The target is a DUF4367 domain-containing protein from Niabella.

Target sequence: METGNKQFSIEATIDGKRTQIQVTPAETTDGVTFYKCSVGSGEITQIRNDEGFWKQIWGDLSDEEVKSIGAVIDSYAEKNKITS

Starting binder sequence: SEVYVLKAQFREKAKGKGKKKPPKWKKLMITIEGDNFVLQTNDPEVRRVMEKNVKEAKKLSSLKAAEFLKERLEKYLKDNKKEVRDVQVEKKNQ

Folding the sequences together gives this model.
């Protein structure tokens, strides 16, 4: 089994600095996927893609930081869809 | 056992004064594991309201309790015209 709740790592700009971020997919009770994002052991945000728009559902990041993380998550997801 | 986490961020709507800073976001989280409910919030009014709802929710199964609390929180936020990022319940895998 390949999936589960495995973390993956991305790099995005936080506070003007390229930062390694651990991303953990999670689900709501009604089946909506969202992403918990951490630096080290500290969660910095939870975000969700709503029809191409990334929104912060929990956290204190700026809209620009959320967009930066979301864009890299999008790229990661796209690569995994086309890899067999 | 199953764990559910209700989360919301909300704030007062900005008054129509143009370029003022928006109000700061307030947070609420309720973690539900079996019959254990942990409510965390930095908004005293929401704490008071939701503590009452938690008492009622303890009569329900964990999933039903989470759904009940989500509905009550959504109603409160709407009735009080708060700006809301989202109100969601996370299902944690065990």
């Amino acid at each position: 089994m390949e999936t589960g709740n495995k973390q993956f790592s991305i790099e995005a700009t936080i506070d003007g600095k390229r930062t390694q971020i651990q991303v953990t997919p999670a689900e709501t009770t009604d089946g909506v996927t969202f992403y918990k994002c951490s630096v080290g052991s500290g969660e910095i945000t939870q975000i969700r893609n709503d029809e191409g728009f990334w929104k912060q559902i929990w956290g204190d990041l700026s809209d620009e930081e959320v967009k930066s993380i979301g864009a890299v998550i999008d790229s990661y997801a796209e690569k995994n869809k086309i890899t067999s | 056992s199953e764990v559910y986490v209700l989360k919301a961020q909300f704030r007062e709507k900005a008054k129509g004064k143009g370029k003022k800073k928006p109000p700061k976001w307030k947070k609420l989280m309720i973690t539900i594991e079996g019959d254990n409910f942990v409510l965390q919030t930095n908004d005293p009014e929401v704490r008071r309201v939701m503590e009452k709802n938690v008492k009622e929710a303890k009569k329900l199964s964990s999933l039903k309790a989470a759904e009940f609390l989500k509905e009550r929180l959504e109603k409160y936020l709407k009735d009080n015209k708060k700006e809301v990022r989202d109100v969601q319940v996370e299902k944690k895998n065990q």

All structures and binding outcomes here are computed predictions, with no experimental measurements behind them.

The first step mutates the binder from Y to G at position 4 and from D to N at position 86. The variant shows essentially unchanged predicted binding. In strand 1, glycine gives up the tyrosine's packing against target T29. In strand 4, asparagine still rests on target I57 but loses the salt bridge to target R48. New contacts, from binder K7 to target E43 and binder Q88 to target Q46, may offset the losses. The starting design remains the incumbent, the best design so far, on which each step builds.

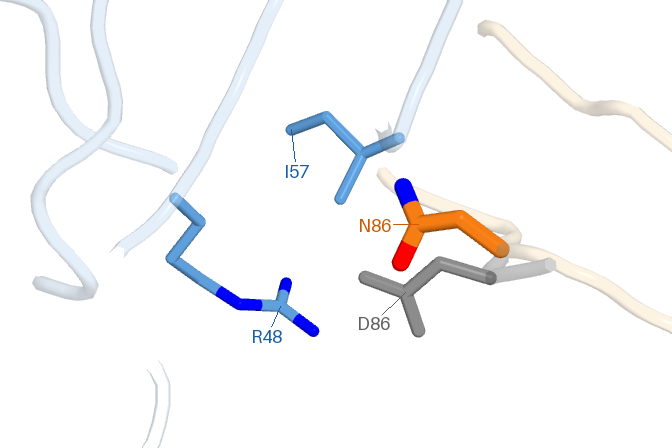
D to N at position 86, with the old side chain in gray, the new one in orange, and target R48 and I57 in blue. Dashes in these pictures mark polar contacts in a single prediction; the description keeps to bonds found in a majority of the models.

After Y to P at position 4 and K to I at position 7, predicted affinity is lower. These strand 1 positions originally contact target T29, Q46 and W58, but the variant cannot be placed reliably. Proline may distort the strand, and isoleucine cannot make lysine's hydrogen bond to target Q46. Both mutations are dropped.

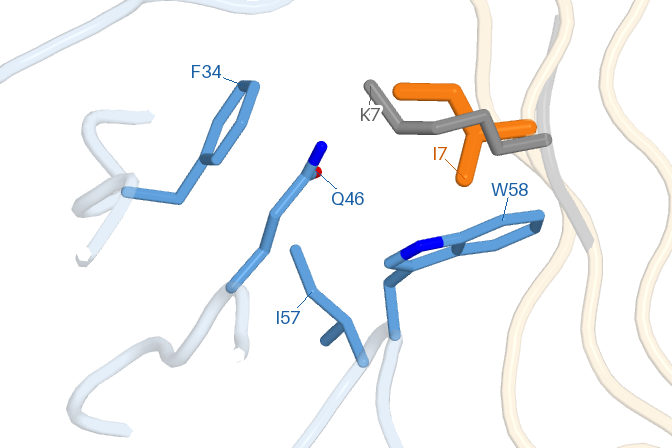
K to I at position 7, with target F34, Q46, I57 and W58.

With K to R at position 27, the design roughly matches the incumbent in predicted binding. Either positively charged side chain reaches from strand 2 to lie against target W58 and form a salt bridge with target D60. Lysine stays.

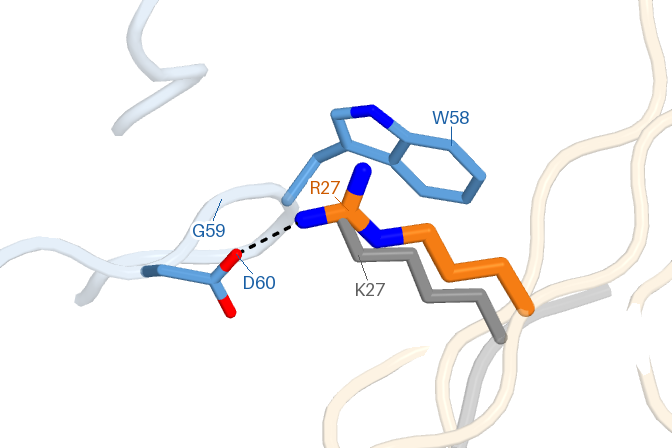
K to R at position 27, beside target W58, G59 and D60.

The mutation V to H at position 89 is predicted to reduce affinity. This strand 4 valine packs against target T29 while their backbones share a hydrogen bond. The larger, more polar histidine may fit that pairing poorly, although no dependable model shows how. Valine is retained.

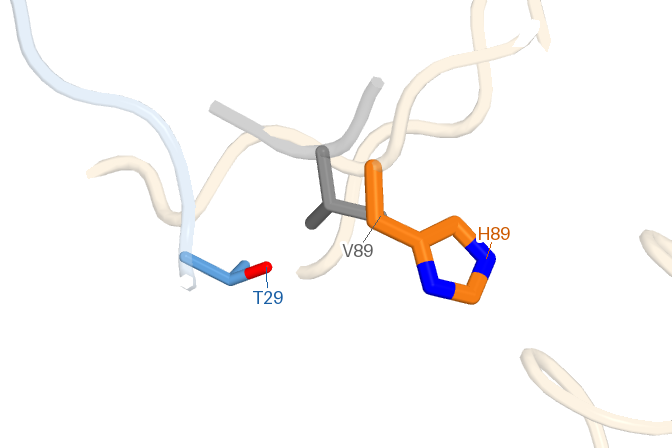
V to H at position 89, next to target T29.

Under Q to S at position 9, predicted affinity holds about steady. Glutamine in strand 1 lies against target W58 and hydrogen-bonds to the backbone of target G59, whereas the shorter serine only grazes target I57. A new hydrogen bond from binder Q88 to target R48 may compensate. The incumbent stands.

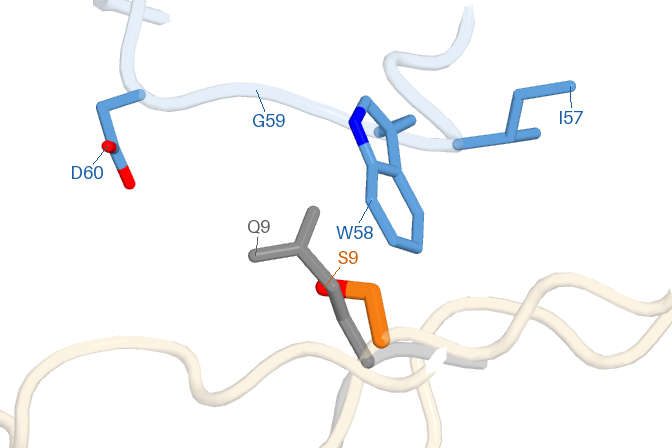
Q to S at position 9, with target I57, W58, G59 and D60.

The variant with K to R at position 7 and M to D at position 29 shows better predicted binding. Arginine stays against target W58 and trades the hydrogen bond to target Q46 for a salt bridge with target E43, while binder Q88 takes over the bond to Q46. In strand 2, aspartate loses methionine's contact with W58. Arginine looks the likelier contributor, but neither mutation is tested alone. Both enter the new incumbent.

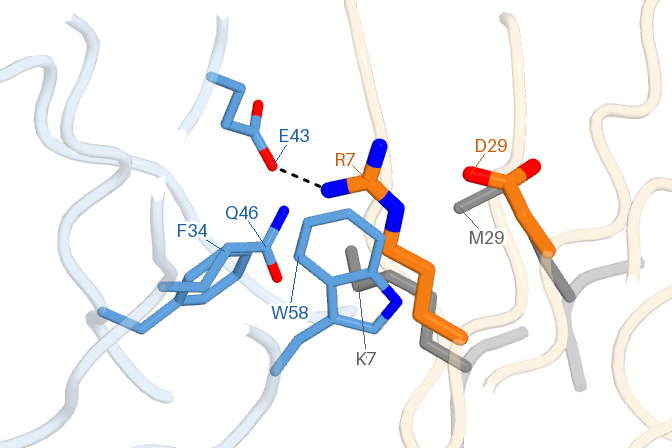
K to R at position 7 and M to D at position 29, with target F34, E43, Q46 and W58.

After D to A at position 86 and K to E at position 91, computed affinity is about the same. Alanine keeps the packing on target I57 without the salt bridge to target R48. Glutamate, farther along strand 4, loses the backbone hydrogen bond to target E27. The contacts do not explain why these losses are tolerated, and neither mutation is kept.

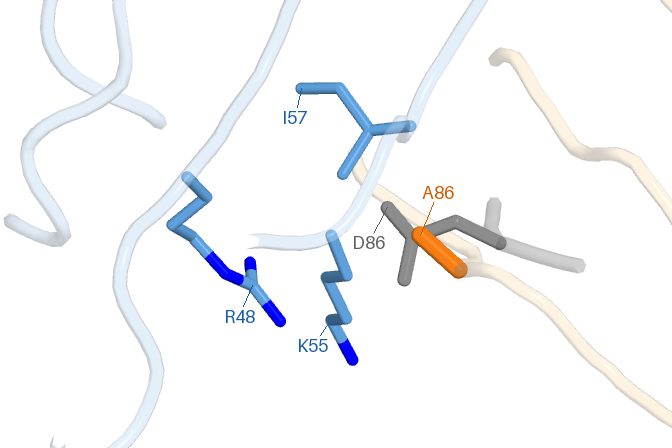
D to A at position 86, near target R48, K55 and I57.

A design carrying K to R at position 91 is predicted to bind about as well as the incumbent. Arginine preserves the positive charge and the backbone bond to target E27. Its added contact with target T29 brings no evident benefit, so lysine remains.

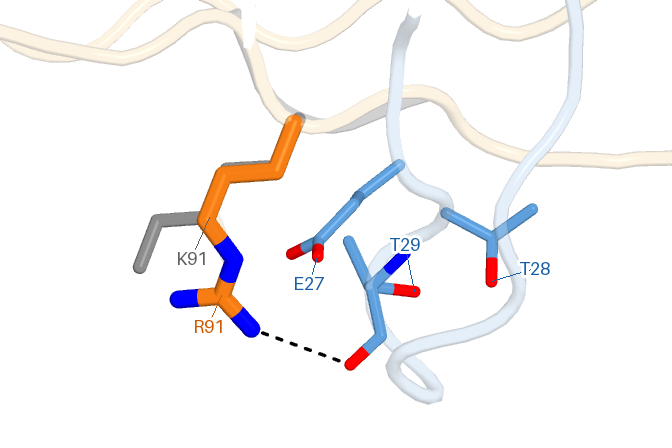
K to R at position 91, alongside target E27, T28 and T29.

Together, R to M at position 7 and V to E at position 89 are predicted to be strongly affinity-reducing. No trustworthy bound arrangement emerges. Methionine cannot form arginine's salt bridge with target E43, and glutamate puts a charge where valine packs against target T29. Either could contribute, and both are discarded.

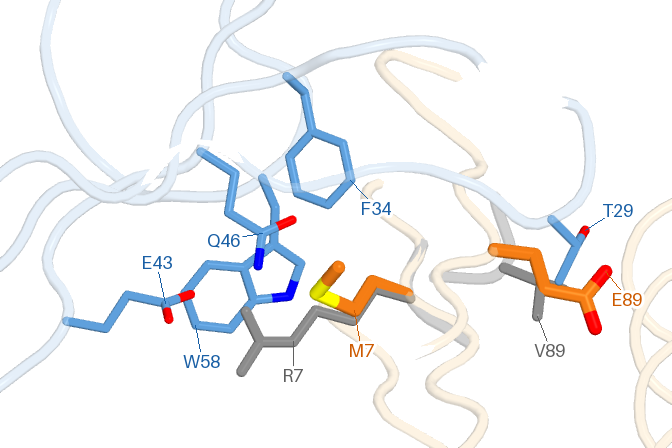
R to M at position 7 and V to E at position 89, laid onto the earlier design's pose, with target T29, F34, E43, Q46 and W58.

Under R to E at position 85 and D to L at position 86, predicted affinity goes down sharply. In the incumbent, R85 of strand 4 hydrogen-bonds with target K55, Q56 and G59, while binder D86 pairs with target R48. The variant's placement is uncertain, but reversing one charge and removing its neighbor plausibly unsettles this polar network. The incumbent is unchanged.

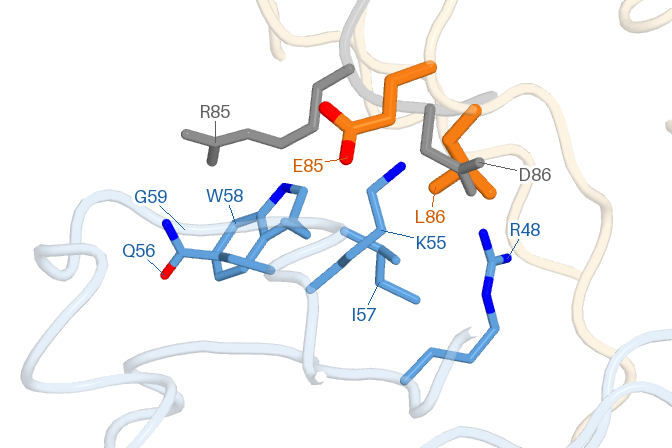
R to E at position 85 and D to L at position 86, with target R48 and K55 through G59.

The variant with Q to G at position 9 shows poorer predicted binding and is set aside. The contacts with target W58 and G59 disappear. Since serine also loses them without penalty in the starting design, the cause may instead be glycine's flexibility, which suits strands poorly, or the changed neighbors in this incumbent.

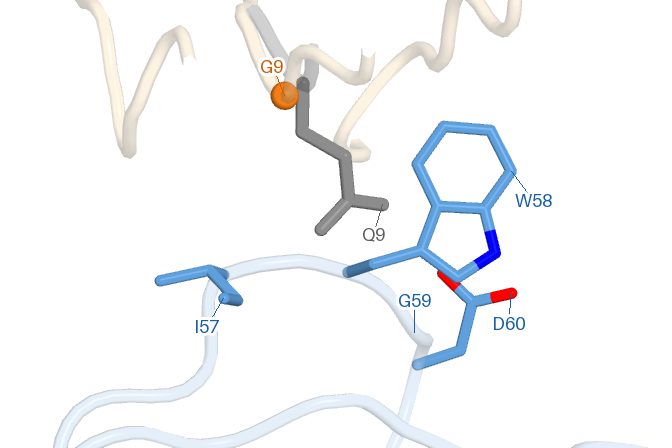
Q to G at position 9, near target I57, W58, G59 and D60.

After K to E at position 91 alone, modelled affinity is lower. The backbone bond to target E27 is lost, and glutamate only brushes target E27 and T29. Repulsion between the glutamates is plausible, yet the same mutation is tolerated alongside alanine at binder position 86, perhaps because that pairing removes another negative charge. Lysine is kept.

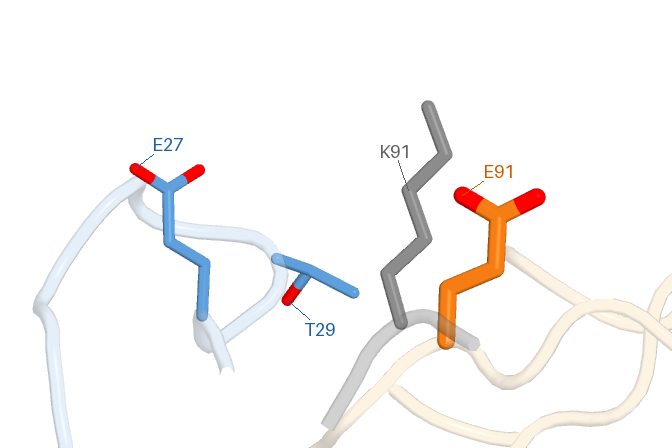
K to E at position 91, with target E27 and T29.

With Q to Y at position 88, the design far outperforms the incumbent in predicted binding. Tyrosine in strand 4 retains glutamine's contacts with target T28 and F34 and its hydrogen bond to target Q46, and also packs against target I57. The aromatic ring probably covers this largely nonpolar patch more fully while still offering a polar hydroxyl. Elsewhere, binder R7 gains a hydrogen bond to target Q46, and binder Q9 gains one to target D60. This variant becomes the incumbent.

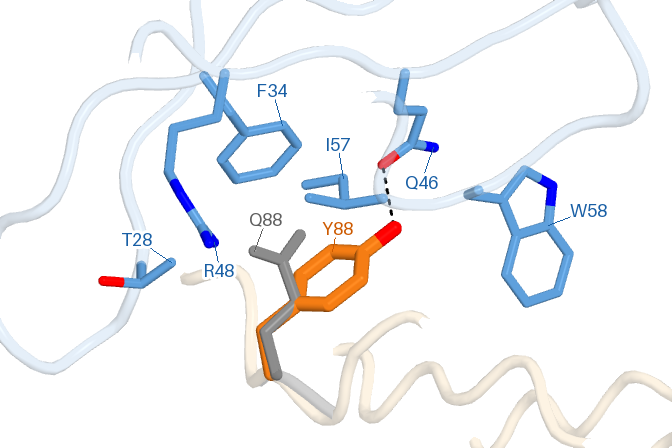
Q to Y at position 88, among target T28, F34, Q46, R48, I57 and W58.

The combination of Y to L at position 88 and K to Y at position 92 is predicted to reduce affinity greatly. Leucine lacks the ring and hydroxyl that tyrosine presents to target F34 and Q46. Replacing K92 in strand 4 should relieve repulsion from target K36, but with no reliable complex and no separate tests, the effects cannot be untangled. Neither is carried forward.

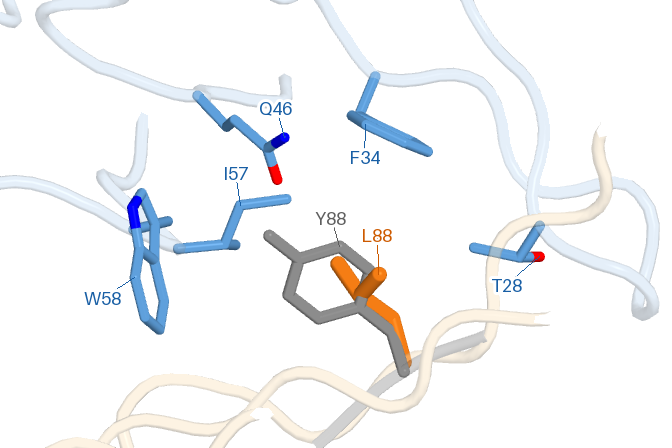
Y to L at position 88, with target T28, F34, Q46, I57 and W58.

Under R to I at position 7 and V to D at position 89, expected affinity goes down. Isoleucine still touches target W58 but loses target Q46. Aspartate preserves the backbone bond and packing with target T29, although neighboring binder Y88 loses contact with target T28. The missing polar contact or aspartate's poor fit in a strand could be responsible. The incumbent stays.

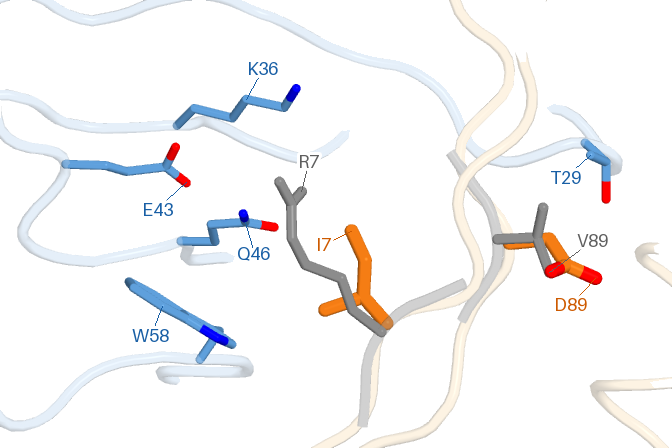
R to I at position 7 and V to D at position 89, with target T29, K36, E43, Q46 and W58.

The variant with K to R at position 27 and L to M at position 28 shows better predicted binding. In strand 2, arginine keeps lysine's contacts with target W58 and D60, and methionine, like leucine, scarcely reaches W58. Binder R85 regains a hydrogen bond to the backbone of target G59, but the local contacts offer little explanation. Arginine alone is neutral in the starting design, which hints at a role for methionine or the combination without isolating either. Both join the incumbent.

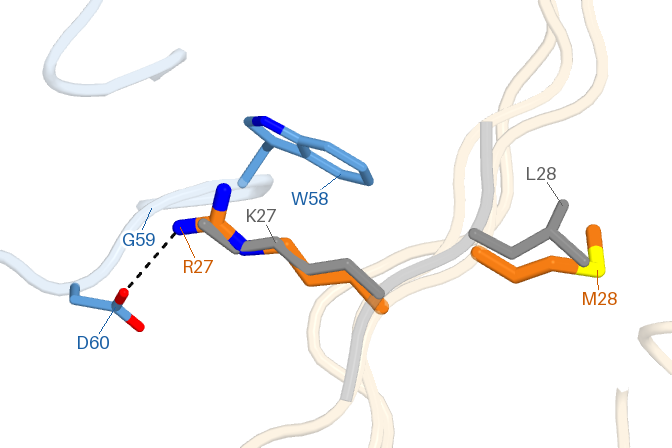
K to R at position 27 and L to M at position 28, beside target W58, G59 and D60.

After D to T at position 86, predicted affinity is much lower. Threonine remains against target I57 but loses the salt bridge to target R48, and binder R85 loses its backbone hydrogen bond to target K55. Earlier variants with asparagine or alanine tolerate losing the bridge, so that loss alone is an incomplete explanation. Threonine's branched side chain may shift the strand, or this incumbent may depend more on the bridge. Aspartate stays.

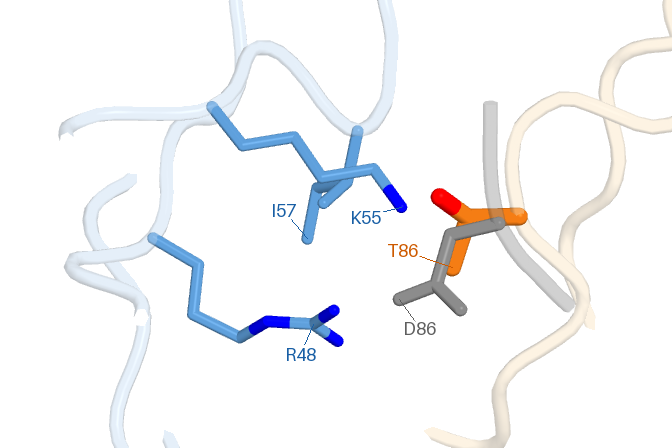
D to T at position 86, with target R48, K55 and I57.

With R to P at position 7, the design underperforms the incumbent in predicted binding and is not adopted. Arginine here packs against target W58, despite lying near the like charge of target K36. Proline makes only glancing contact with target Q46 and W58, and its lack of a backbone amide hydrogen may also weaken strand 1.

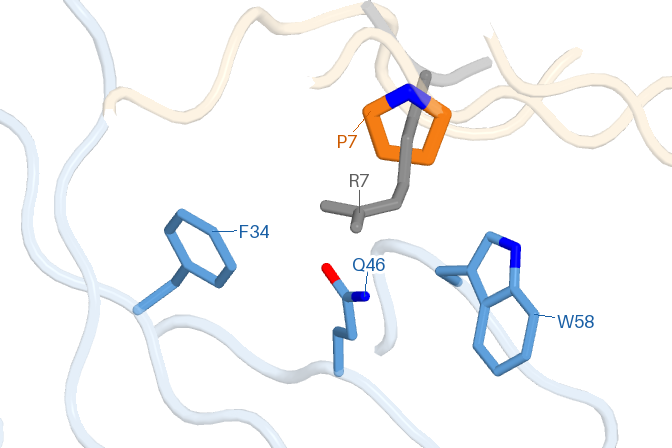
R to P at position 7, near target F34, Q46 and W58.

The best design overall carries R7, R27, M28, D29 and Y88, and its predicted binding is far better than that of the start, with a confidently modelled interface.

Final binder sequence: SEVYVLRAQFREKAKGKGKKKPPKWKRMDITIEGDNFVLQTNDPEVRRVMEKNVKEAKKLSSLKAAEFLKERLEKYLKDNKKEVRDVYVEKKNQ

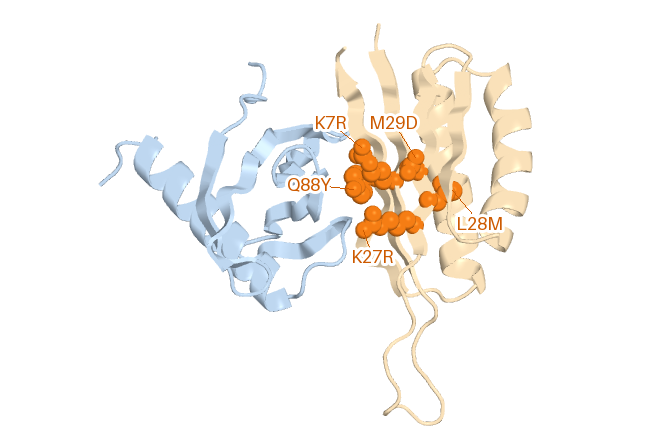
The final complex, with the target in pale blue, the binder in pale orange, and side chains that differ from the start as orange spheres.

Against this target, the predictions favor a binder whose strand 4 pairs with the backbone of target T29 and E27 through positions 89 and 91. Compact, nonpolar valine suits position 89, and lysine or arginine suits position 91. The clearest single gain is tyrosine at position 88, which covers target T28, F34 and I57 while hydrogen-bonding to target Q46. Around it, binder D86 and E90 pair with target R48 and K36, respectively, and binder R85 holds the stretch from target K55 to G59.

Around target W58, the predictions favor long side chains with polar ends: arginine at binder position 7, glutamine at 9, and arginine or lysine at 27, where the positive charge meets target D60. Serine at 9 is tolerated in the starting design, while M28 and D29 are supported only as members of pairs.

The predictions disfavor proline at binder position 7, glycine at 9, threonine at 86, histidine at 89 and, on its own, glutamate at 91. Acidic residues at 85 or 89, nonpolar replacements at 7, and leucine at 88 also look best avoided, although that evidence comes from paired mutations.